Engineer: The target is ApaG, from Alphaproteobacteria: MYSQTTRDIEVTVKPFYLDDQSSPGDNHFVWAYRVRIVNKGSRTVQLLRRHWVITDAIGRVQEVKGPGVVGEQPVLRPGDAYEYTSGTPLPTPSGIMVGTYEMEDEDGSAFDIAIPAFSLDSPHEKPRLN

The starting antibody Fv, numbered sequentially along each of its heavy (HC) and light (LC) chains, is: VH: QVQLQESGPGLVKPSETLSLTCTVSGFDIFFNQLHWVRQAPGKGLEWLGVIEEFFGTAYNTPFTSRLTISVDTSKNQFSLKLSSVTAADTAVYYCARISDDHKGHWGQGTLVTVSS VL: EIVLTQSPDFQSVTPKEKVTITCRASQSVYKFLHWYQQKPDQSPKLLIKHASTLQSGIPSRFSGSGSGTDFTLTINSLEAEDAATYYCQQNWRGRRTFGQGTKLEIK

Computed backbone of the complex, before any changes:
């Protein structure tokens, strides 16, 4: 469980390795991650854009940017929570994700909130030998 | 080499379902935002919708009840289904890979005519 | 829904002149406004992303400016090959929208 708060908005992420959707012999490893976003502040906000940076075990980087999450741009009043599940494949048995959400407050001002960095771990990870 | 190619019937009868497939190569379909855009003869571009990673979709408001966009990763394809078509749905249909990080890659387009 | 309104709808232009096309958004899209060129019987081609970032392979006579609600595409010395329809497009919201288009013709 990974958590970070920005401007009274808490982002919590829980990753899960999906064994039955993965094919380790084909270098195909799949995770789901559940995200919970809680507005602990006093102002209404709307999640408008996402930015993910996904790094595999050999340092290859994918960036994903776009509007919304899972096709939605949720409005969070004070005390509201929003949960969604998404996922990612990697060609390696481990990796790291980190990102931001771009929010808009009730005054129309845009700002970023942090998504905590989290590891994508699997039972197929190998210890590094240097 | 990134390529996108639309395929499907060029003629569809009114009230039926328009079904198109976009076959892609040169990139991993899963990490990409994949769009359908259409253009009626002599008219402007009309965005239809997008499918994103992990099955997220967003559709243009007039189409939310008739449009489905889906992906088949095993065939490196994504598809459009538009139900209950009328002559107003006659257009060139484009599939496209569009993201903040890429130049934007479009198929060549396929004309679909809705006619009795 | 964010409506993008382009101006003018149509313009006939002498080669070598400066051309300005505007795009106005019904609400702020910050800098998430992009410009496409479409020649007859061709797919759209991205010219400028994020209001002002010129794409590789696009001639430097093209430039973009603006943020928020008011955006401009400029062609500094028009060439005959620039005869096309130009569209602005936003992706700040999940439902993307295009402007209605601006057709440029060469005299």
């Amino acid at each position: 469980m990974y958590s970070q708060t920005t401007r009274d908005i808490e982002v919590t992420v829980k990753p899960f390795y999906l064994d039955d959707q993965s094919s380790p012999g084909d270098n195909h490893f799949v995770w789901a991650y559940r995200v919970r976003i809680v507005n602990k502040g006093s102002r209404t906000v709307q999640l408008l854009r996402r930015h993910w940076v996904i790094t595999d075990a050999i340092g290859r980087v994918q960036e994903v940017k776009g509007p919304g999450v899972v096709g939605e741009q949720p409005v969070l009043r004070p005390g509201d929570a929003y949960e969604y599940t998404s996922g990612t494949p990697l060609p390696t048995p481990s990796g790291i994700m980190v990102g931001t959400y771009e929010m808009e407050d009730e005054d129309g001002s845009a700002f970023d909130i942090a998504i905590p960095a989290f590891s994508l771990d699997s039972p197929h990870e190998k210890p590094r030998l240097n | 080499q990134v390529q996108l190619q639309e395929s499907g019937p060029g003629l569809v009868k009114p009230s039926e379902t328009l079904s198109l497939t976009c076959t892609v190569s040169g990139f991993d379909i899963f990490f990409n935002q994949l769009h359908w855009v259409r253009q009626a003869p002599g008219k402007g571009l009309e965005w239809l919708g997008v499918i994103e990673e992990f099955f997220g979709t967003a559709y243009n408001t007039p189409f939310t009840s008739r449009l489905t966009i889906s992906v088949d990763t095993s065939k490196n394809q994504f598809s459009l289904k538009l139900s209950s078509v009328t002559a107003a749905d006659t257009a060139v249909y484009y599939c496209a890979r569009i993201s903040d990080d890429h130049k934007g890659h479009w198929g060549q387009g396929t004309l679909v005519t809705v006619s009795s | 829904e964010i409506v993008l309104t382009q101006s003018p709808d149509f313009q006939s232009v002498t080669p070598k002149e400066k051309v300005t096309i505007t795009c106005r958004a019904s609400q702020s899209v910050y800098k998430f406004l992009h410009w496409y060129q479409q020649k007859p019987d061709q797919s759209p081609k991205l010219l400028i992303k994020h209001a002002s970032t010129l794409q590789s392979g696009i001639p430097s006579r093209f430039s973009g400016s603006g943020s928020g609600t008011d955006f401009t595409l400029t062609i500094n010395s028009l060439e005959a090959e620039d005869a096309a329809t130009y569209y602005c497009q936003q992706n700040w919201r999940g439902r993307r929208t295009f402007g209605q288009g601006t057709k440029l013709e060469i005299k």

Analyst: All structures and substitution effects here come from computational predictions, not measurements.

Engineer: What does HC F55L/LC N91D do?

Analyst: It is predicted to weaken binding greatly. HC Phe55 starts without a consistent target contact, while LC Asn91 hydrogen-bonds through its backbone to target Arg49. The mutant cannot be placed reliably on the target, and those starting contacts do not explain the loss.

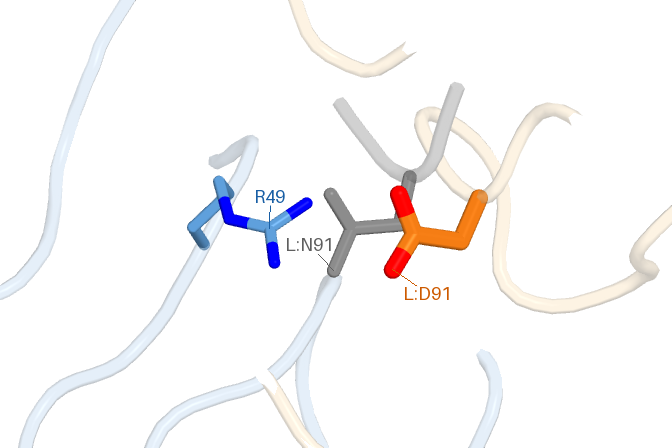
LC N91D beside target Arg49, with the old side chain gray, the new one orange and the target blue. Only one of the repeated predictions is pictured each time, with dashes for its possible hydrogen bonds; the discussion ignores those that don't recur across predictions.

Engineer: And HC Q33D/LC N91D?

Analyst: The modelled interaction gets much weaker, leaving no dependable pose. HC Gln33 originally hydrogen-bonds to the backbone of target Lys65. Aspartate is shorter and cannot donate that bond, though its effect cannot be separated from the LC change.

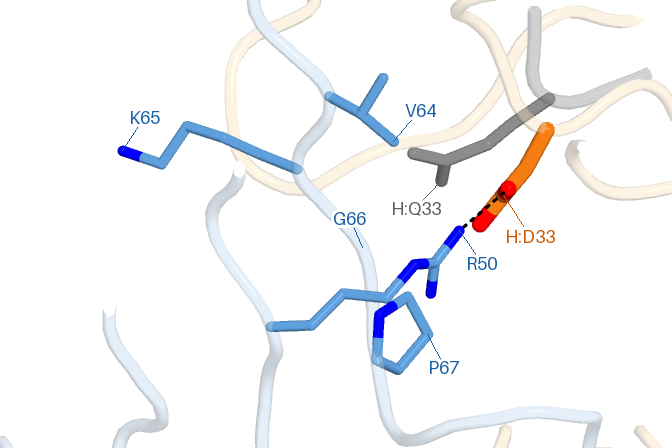
HC Q33D near target Arg50 and Lys65.

Engineer: What about HC F54I/LC R96A?

Analyst: That pair is expected to hurt badly. In the starting design, HC Phe54 rests against target Ser86 and Gly87, and LC Arg96 against target Pro67. Both replacements are smaller, so lost packing is plausible, but the mutant's arrangement is uncertain.

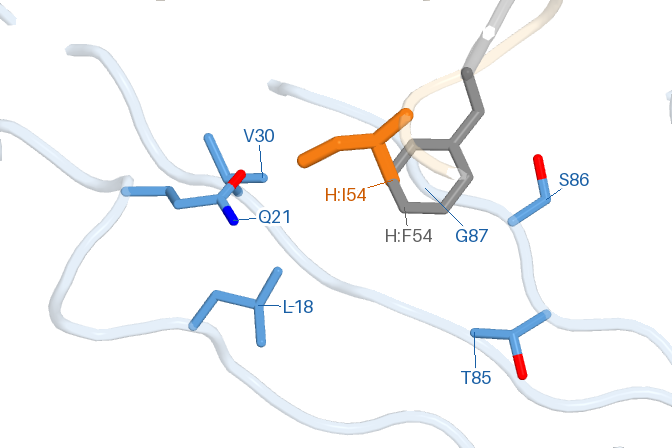
HC F54I near target Ser86 and Gly87.

Engineer: How does HC F30H/F54D fare?

Analyst: Predicted binding is sharply reduced. The two HC rings cover the target strand from Ser86 to Pro89, with HC Phe30 on Thr88 and Pro89. Polar replacements may cover it poorly, although there is no reliable pose to confirm this.

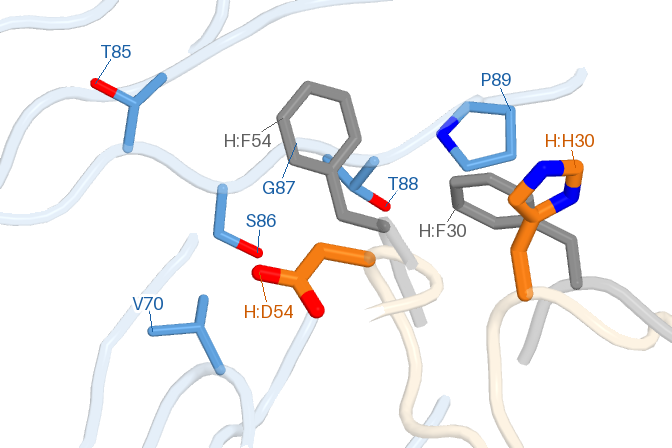
HC F30H/F54D laid onto the earlier design's pose, beside target Ser86 through Pro89.

Engineer: What happens with LC F32Y/R93K?

Analyst: Predicted binding is essentially unchanged, so the starting design stays. LC Tyr32 preserves the ring's contact with target Arg49 and adds a hydrogen bond to target Glu102. LC Lys93 only grazes target Gln46, to which the arginine hydrogen-bonds. Gain and loss may cancel.

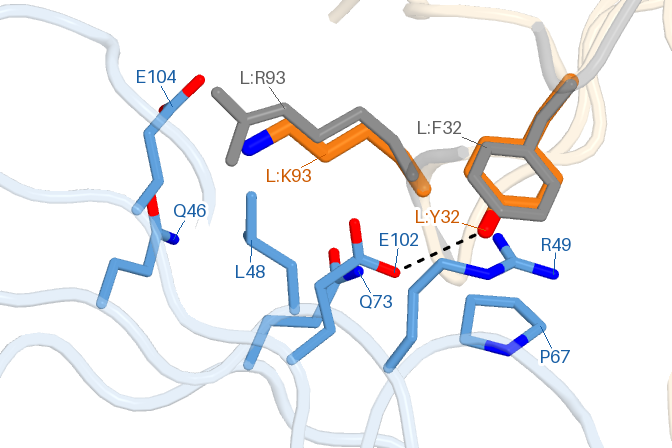
LC F32Y/R93K with target Gln46, Arg49 and Glu102.

Engineer: And HC F31N/LC F32Y?

Analyst: The modelled interaction gets stronger, making this the best design so far. Where HC Phe31 lies against target Ile54, Gln62 and Pro89, asparagine hydrogen-bonds to target Gln62 and Thr88 and nestles against Gln62 and Val64. A small amide seems to suit this partly polar patch. LC Tyr32 again bonds to target Glu102, so either substitution may contribute, and both carry forward.

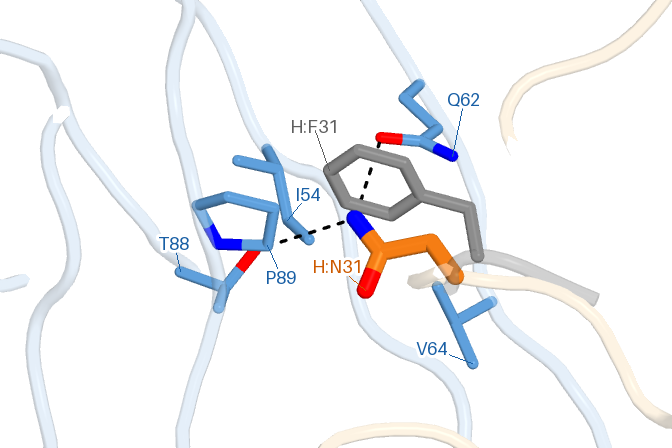
HC F31N among target Gln62, Val64 and Thr88.

Engineer: From there, what does HC F30D/E52L do?

Analyst: It is predicted to destabilize the complex severely, with no trustworthy pose. It removes both the ring lying on target Thr88 and Pro89 and an acid that forms a salt bridge with target Arg50. Either loss could matter.

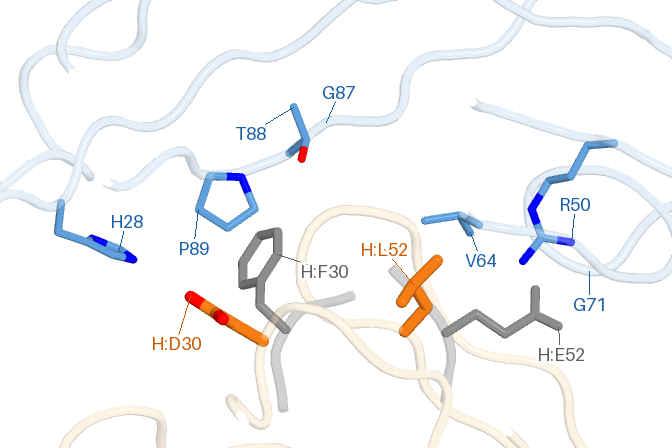
HC F30D/E52L laid onto the earlier design's pose, near target Arg50, Thr88 and Pro89.

Engineer: What about HC F30S/F54H?

Analyst: Predicted binding falls steeply. In the best design so far, HC Phe30 covers target Thr88 and Pro89, and HC Phe54 meets target Leu18 and Thr85 through Gly87. The mutant's placement is unclear, but making both positions polar again appears to cost packing.

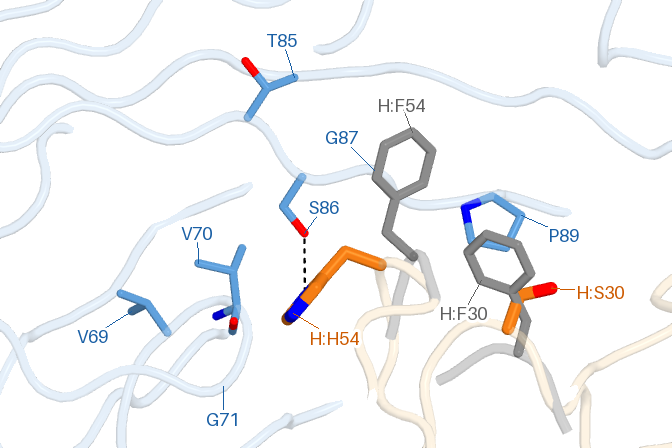
HC F30S/F54H near target Thr85, Ser86, Gly87 and Pro89.

Engineer: And HC F54T/D100Q?

Analyst: This is expected to hurt greatly. Threonine offers less surface than phenylalanine to target Leu18 and the Ser86 strand, and neutral glutamine cannot reproduce HC Asp100's salt bridge with target Arg49. Without a settled pose, both explanations remain tentative.

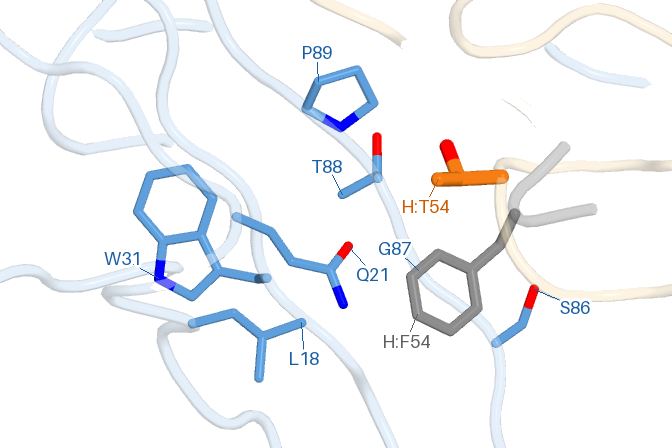
HC F54T near target Leu18, Ser86 and Gly87.

Engineer: How does HC F30D/LC G94R turn out?

Analyst: The modelled interaction gets far weaker, and its geometry is unresolved. The HC ring on target Thr88 and Pro89 is gone again. LC Gly94 only brushes target Pro67 and Gln73, and a long, charged arginine might fit poorly there.

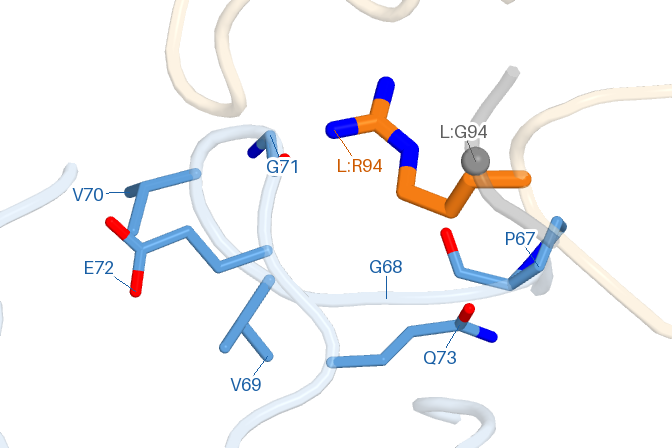
LC G94R beside target Pro67 through Gln73.

Engineer: What comes of HC T57Y/LC R93I?

Analyst: It is predicted to weaken binding drastically. HC Thr57 skims target Val70 and Gly71, where tyrosine might crowd the loop. LC Arg93 hydrogen-bonds to target Gln73 in this background, which an isoleucine side chain cannot do. No credible pose distinguishes these possibilities.

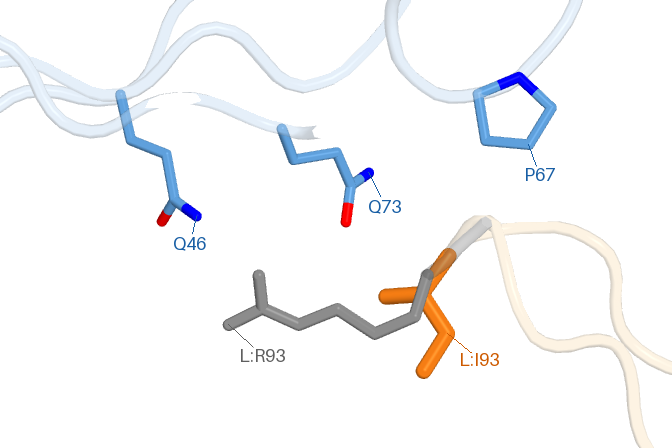
LC R93I near target Gln46, Pro67 and Gln73.

Engineer: What about HC E53D/LC G94V?

Analyst: Predicted binding is improved, and both substitutions join the best design so far. Unlike glycine, LC Val94 sits snugly against target Pro67, Gly71 and Gln73, and its backbone hydrogen-bonds to Gln73. The shorter HC Asp53 trades a salt bridge with target Arg50 for a hydrogen bond to target Ser86, while HC Phe30 slips off target Thr88. Filling the space beside the loop plausibly outweighs the losses, though neither substitution appears alone.

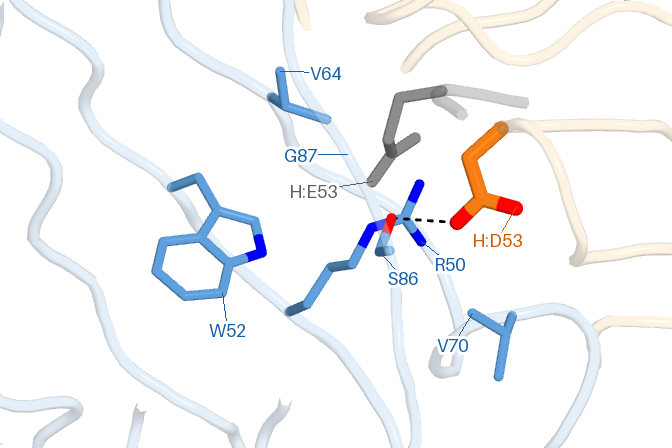
HC E53D with target Arg50 and Ser86.

Engineer: And HC Q33V/LC Y32K?

Analyst: The pair is predicted to destabilize the complex heavily, leaving its pose in doubt. Valine cannot make HC Gln33's bond to the target Lys65 backbone. Lysine gives up LC Tyr32's ring against target Arg49 and its hydroxyl bond to target Glu102, and may also repel that arginine.

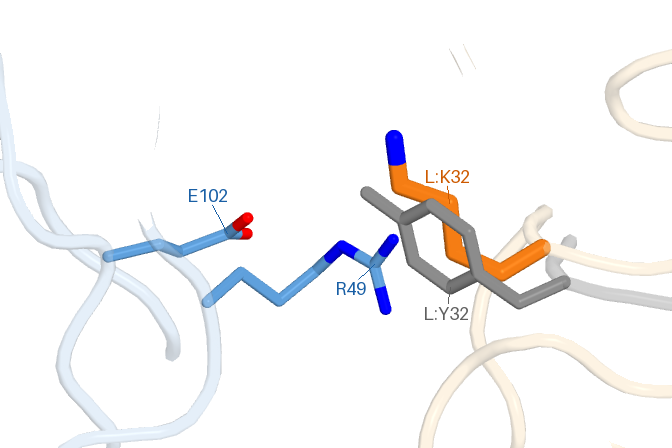
LC Y32K beside target Arg49 and Glu102.

Engineer: What does HC F54I/LC W92H do?

Analyst: It is predicted to strengthen binding, and both carry forward. By now HC Phe54 merely grazes target Leu18, and isoleucine makes no lasting contact. LC His92 keeps tryptophan's packing against target Leu48 and backbone bond to target Gln73, but leaves target Arg49. Elsewhere, HC Phe30 regains target Thr88, LC Tyr30 meets target Leu48, and HC Asp53 loses its bond to target Ser86, pairing with target Arg50. The smaller side chains may let their neighbours settle better. The earlier predicted loss with HC F54I could therefore reflect LC R96A or the different background.

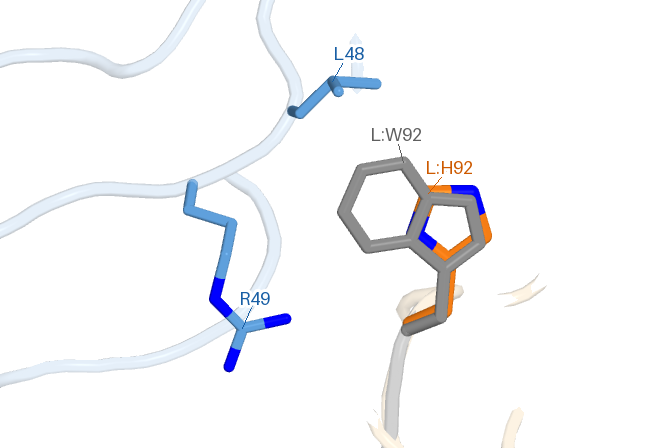
LC W92H beside target Leu48 and Arg49.

Engineer: How about HC F55L/G56N?

Analyst: Predicted binding is reduced. HC Phe55 now lies against target Ser86 and Gly87, a contact leucine loses. HC Asn56 presses on target Val70, which glycine only skims, but HC Phe30 leaves target Thr88, and HC Asp53 exchanges its salt bridge with target Arg50 for a bond to target Ser86. The gains apparently fall short of the losses.

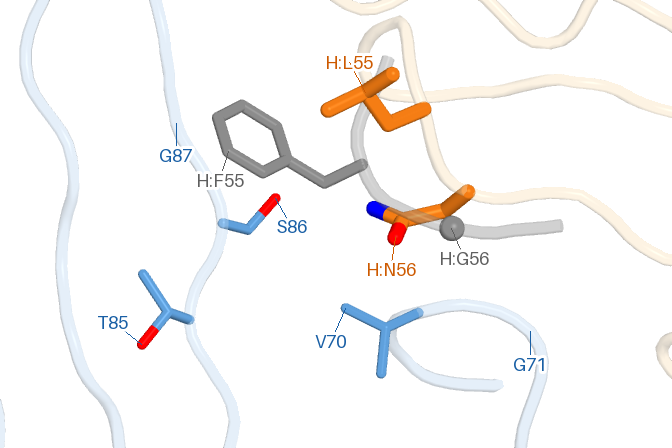
HC F55L/G56N near target Val70, Ser86 and Gly87.

Engineer: And HC Q33D/F55L?

Analyst: The modelled interaction stays about level, so neither is kept. HC Asp33 replaces the bond to the target Lys65 backbone with a salt bridge to target Arg50. HC Leu55 retains target Ser86 but loses Gly87. Meanwhile, HC Glu52 packs against target Val70 and bonds to its backbone, and HC Asp53 bonds to target Ser86. These exchanges seem to balance.

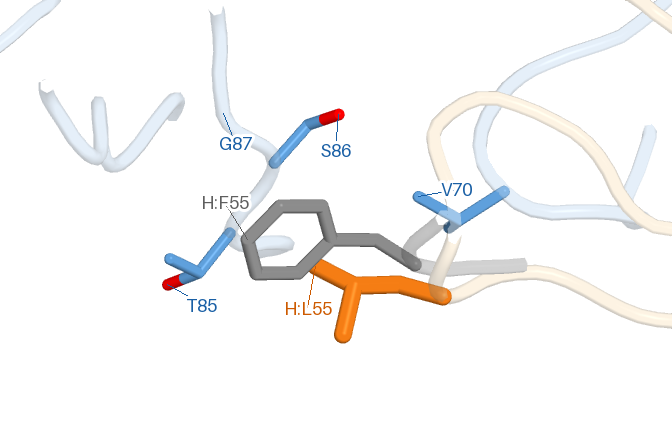
HC F55L with target Val70, Ser86 and Gly87.

Engineer: What does HC F55L/LC N91D do in this background?

Analyst: Predicted binding is about unchanged, and the best design so far stands. LC Asp91 keeps the backbone bond to target Arg49 and adds a salt bridge with it. However, HC Leu55 only brushes target Thr85 and Ser86, and HC Asp101 loses its bond to the target Lys65 backbone. The same pair is predicted to damage the starting design badly, so tolerance evidently depends on the surrounding interface.

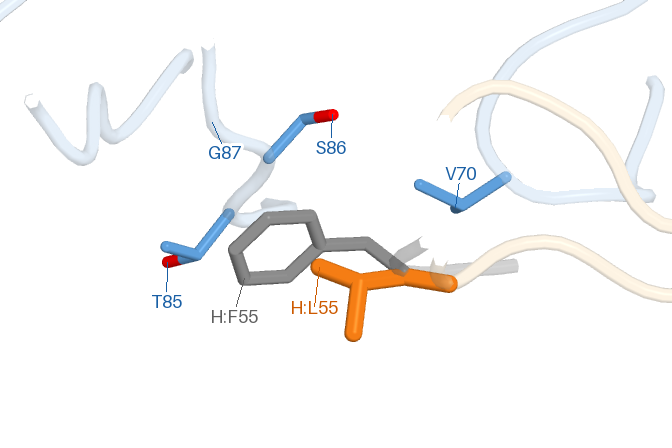
HC F55L beside target Thr85, Ser86 and Gly87.

Engineer: Which design is best overall?

Analyst: The one carrying HC F31N/E53D/F54I and LC F32Y/W92H/G94V, with a confidently modelled interface and far better predicted binding than the start: VH: QVQLQESGPGLVKPSETLSLTCTVSGFDIFNNQLHWVRQAPGKGLEWLGVIEDIFGTAYNTPFTSRLTISVDTSKNQFSLKLSSVTAADTAVYYCARISDDHKGHWGQGTLVTVSS VL: EIVLTQSPDFQSVTPKEKVTITCRASQSVYKYLHWYQQKPDQSPKLLIKHASTLQSGIPSRFSGSGSGTDFTLTINSLEAEDAATYYCQQNHRVRRTFGQGTKLEIK

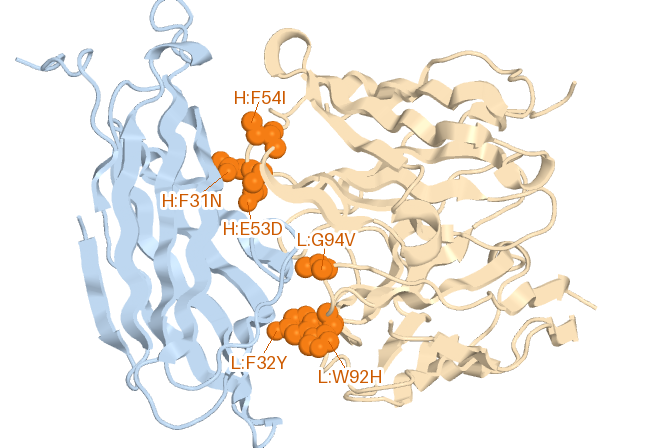
The whole final complex, with the target pale blue, the binder pale orange and side chains that differ from the start as orange spheres.

Engineer: What does this target want from a binder?

Analyst: The predictions favor acids facing its arginines: HC Glu52 and Asp53 at target Arg50, and HC Asp100 at target Arg49. They favor hydrogen-bonding side chains at its polar sites, with HC Asn31 at target Gln62 and Thr88, and HC Gln33 and Asp101 at the target Lys65 backbone. LC Tyr30 and Tyr32 combine two roles, laying their rings on target Leu48 and Arg49 while bonding to target Glu104 and Glu102.

For packing, they favor aromatic HC Phe30 and Phe55 along target Ser86 through Pro89, and compact LC Val94 alongside LC Arg96 at target Pro67. LC Asn91, His92 and Val94 add backbone bonds to target Arg49 or Gln73.

They disfavor mutants that make HC position 30 polar, remove the acid at HC 52 or 100, or put a positive charge at LC 32 or 94. Those warnings all come from paired substitutions, so each position's share remains an inference.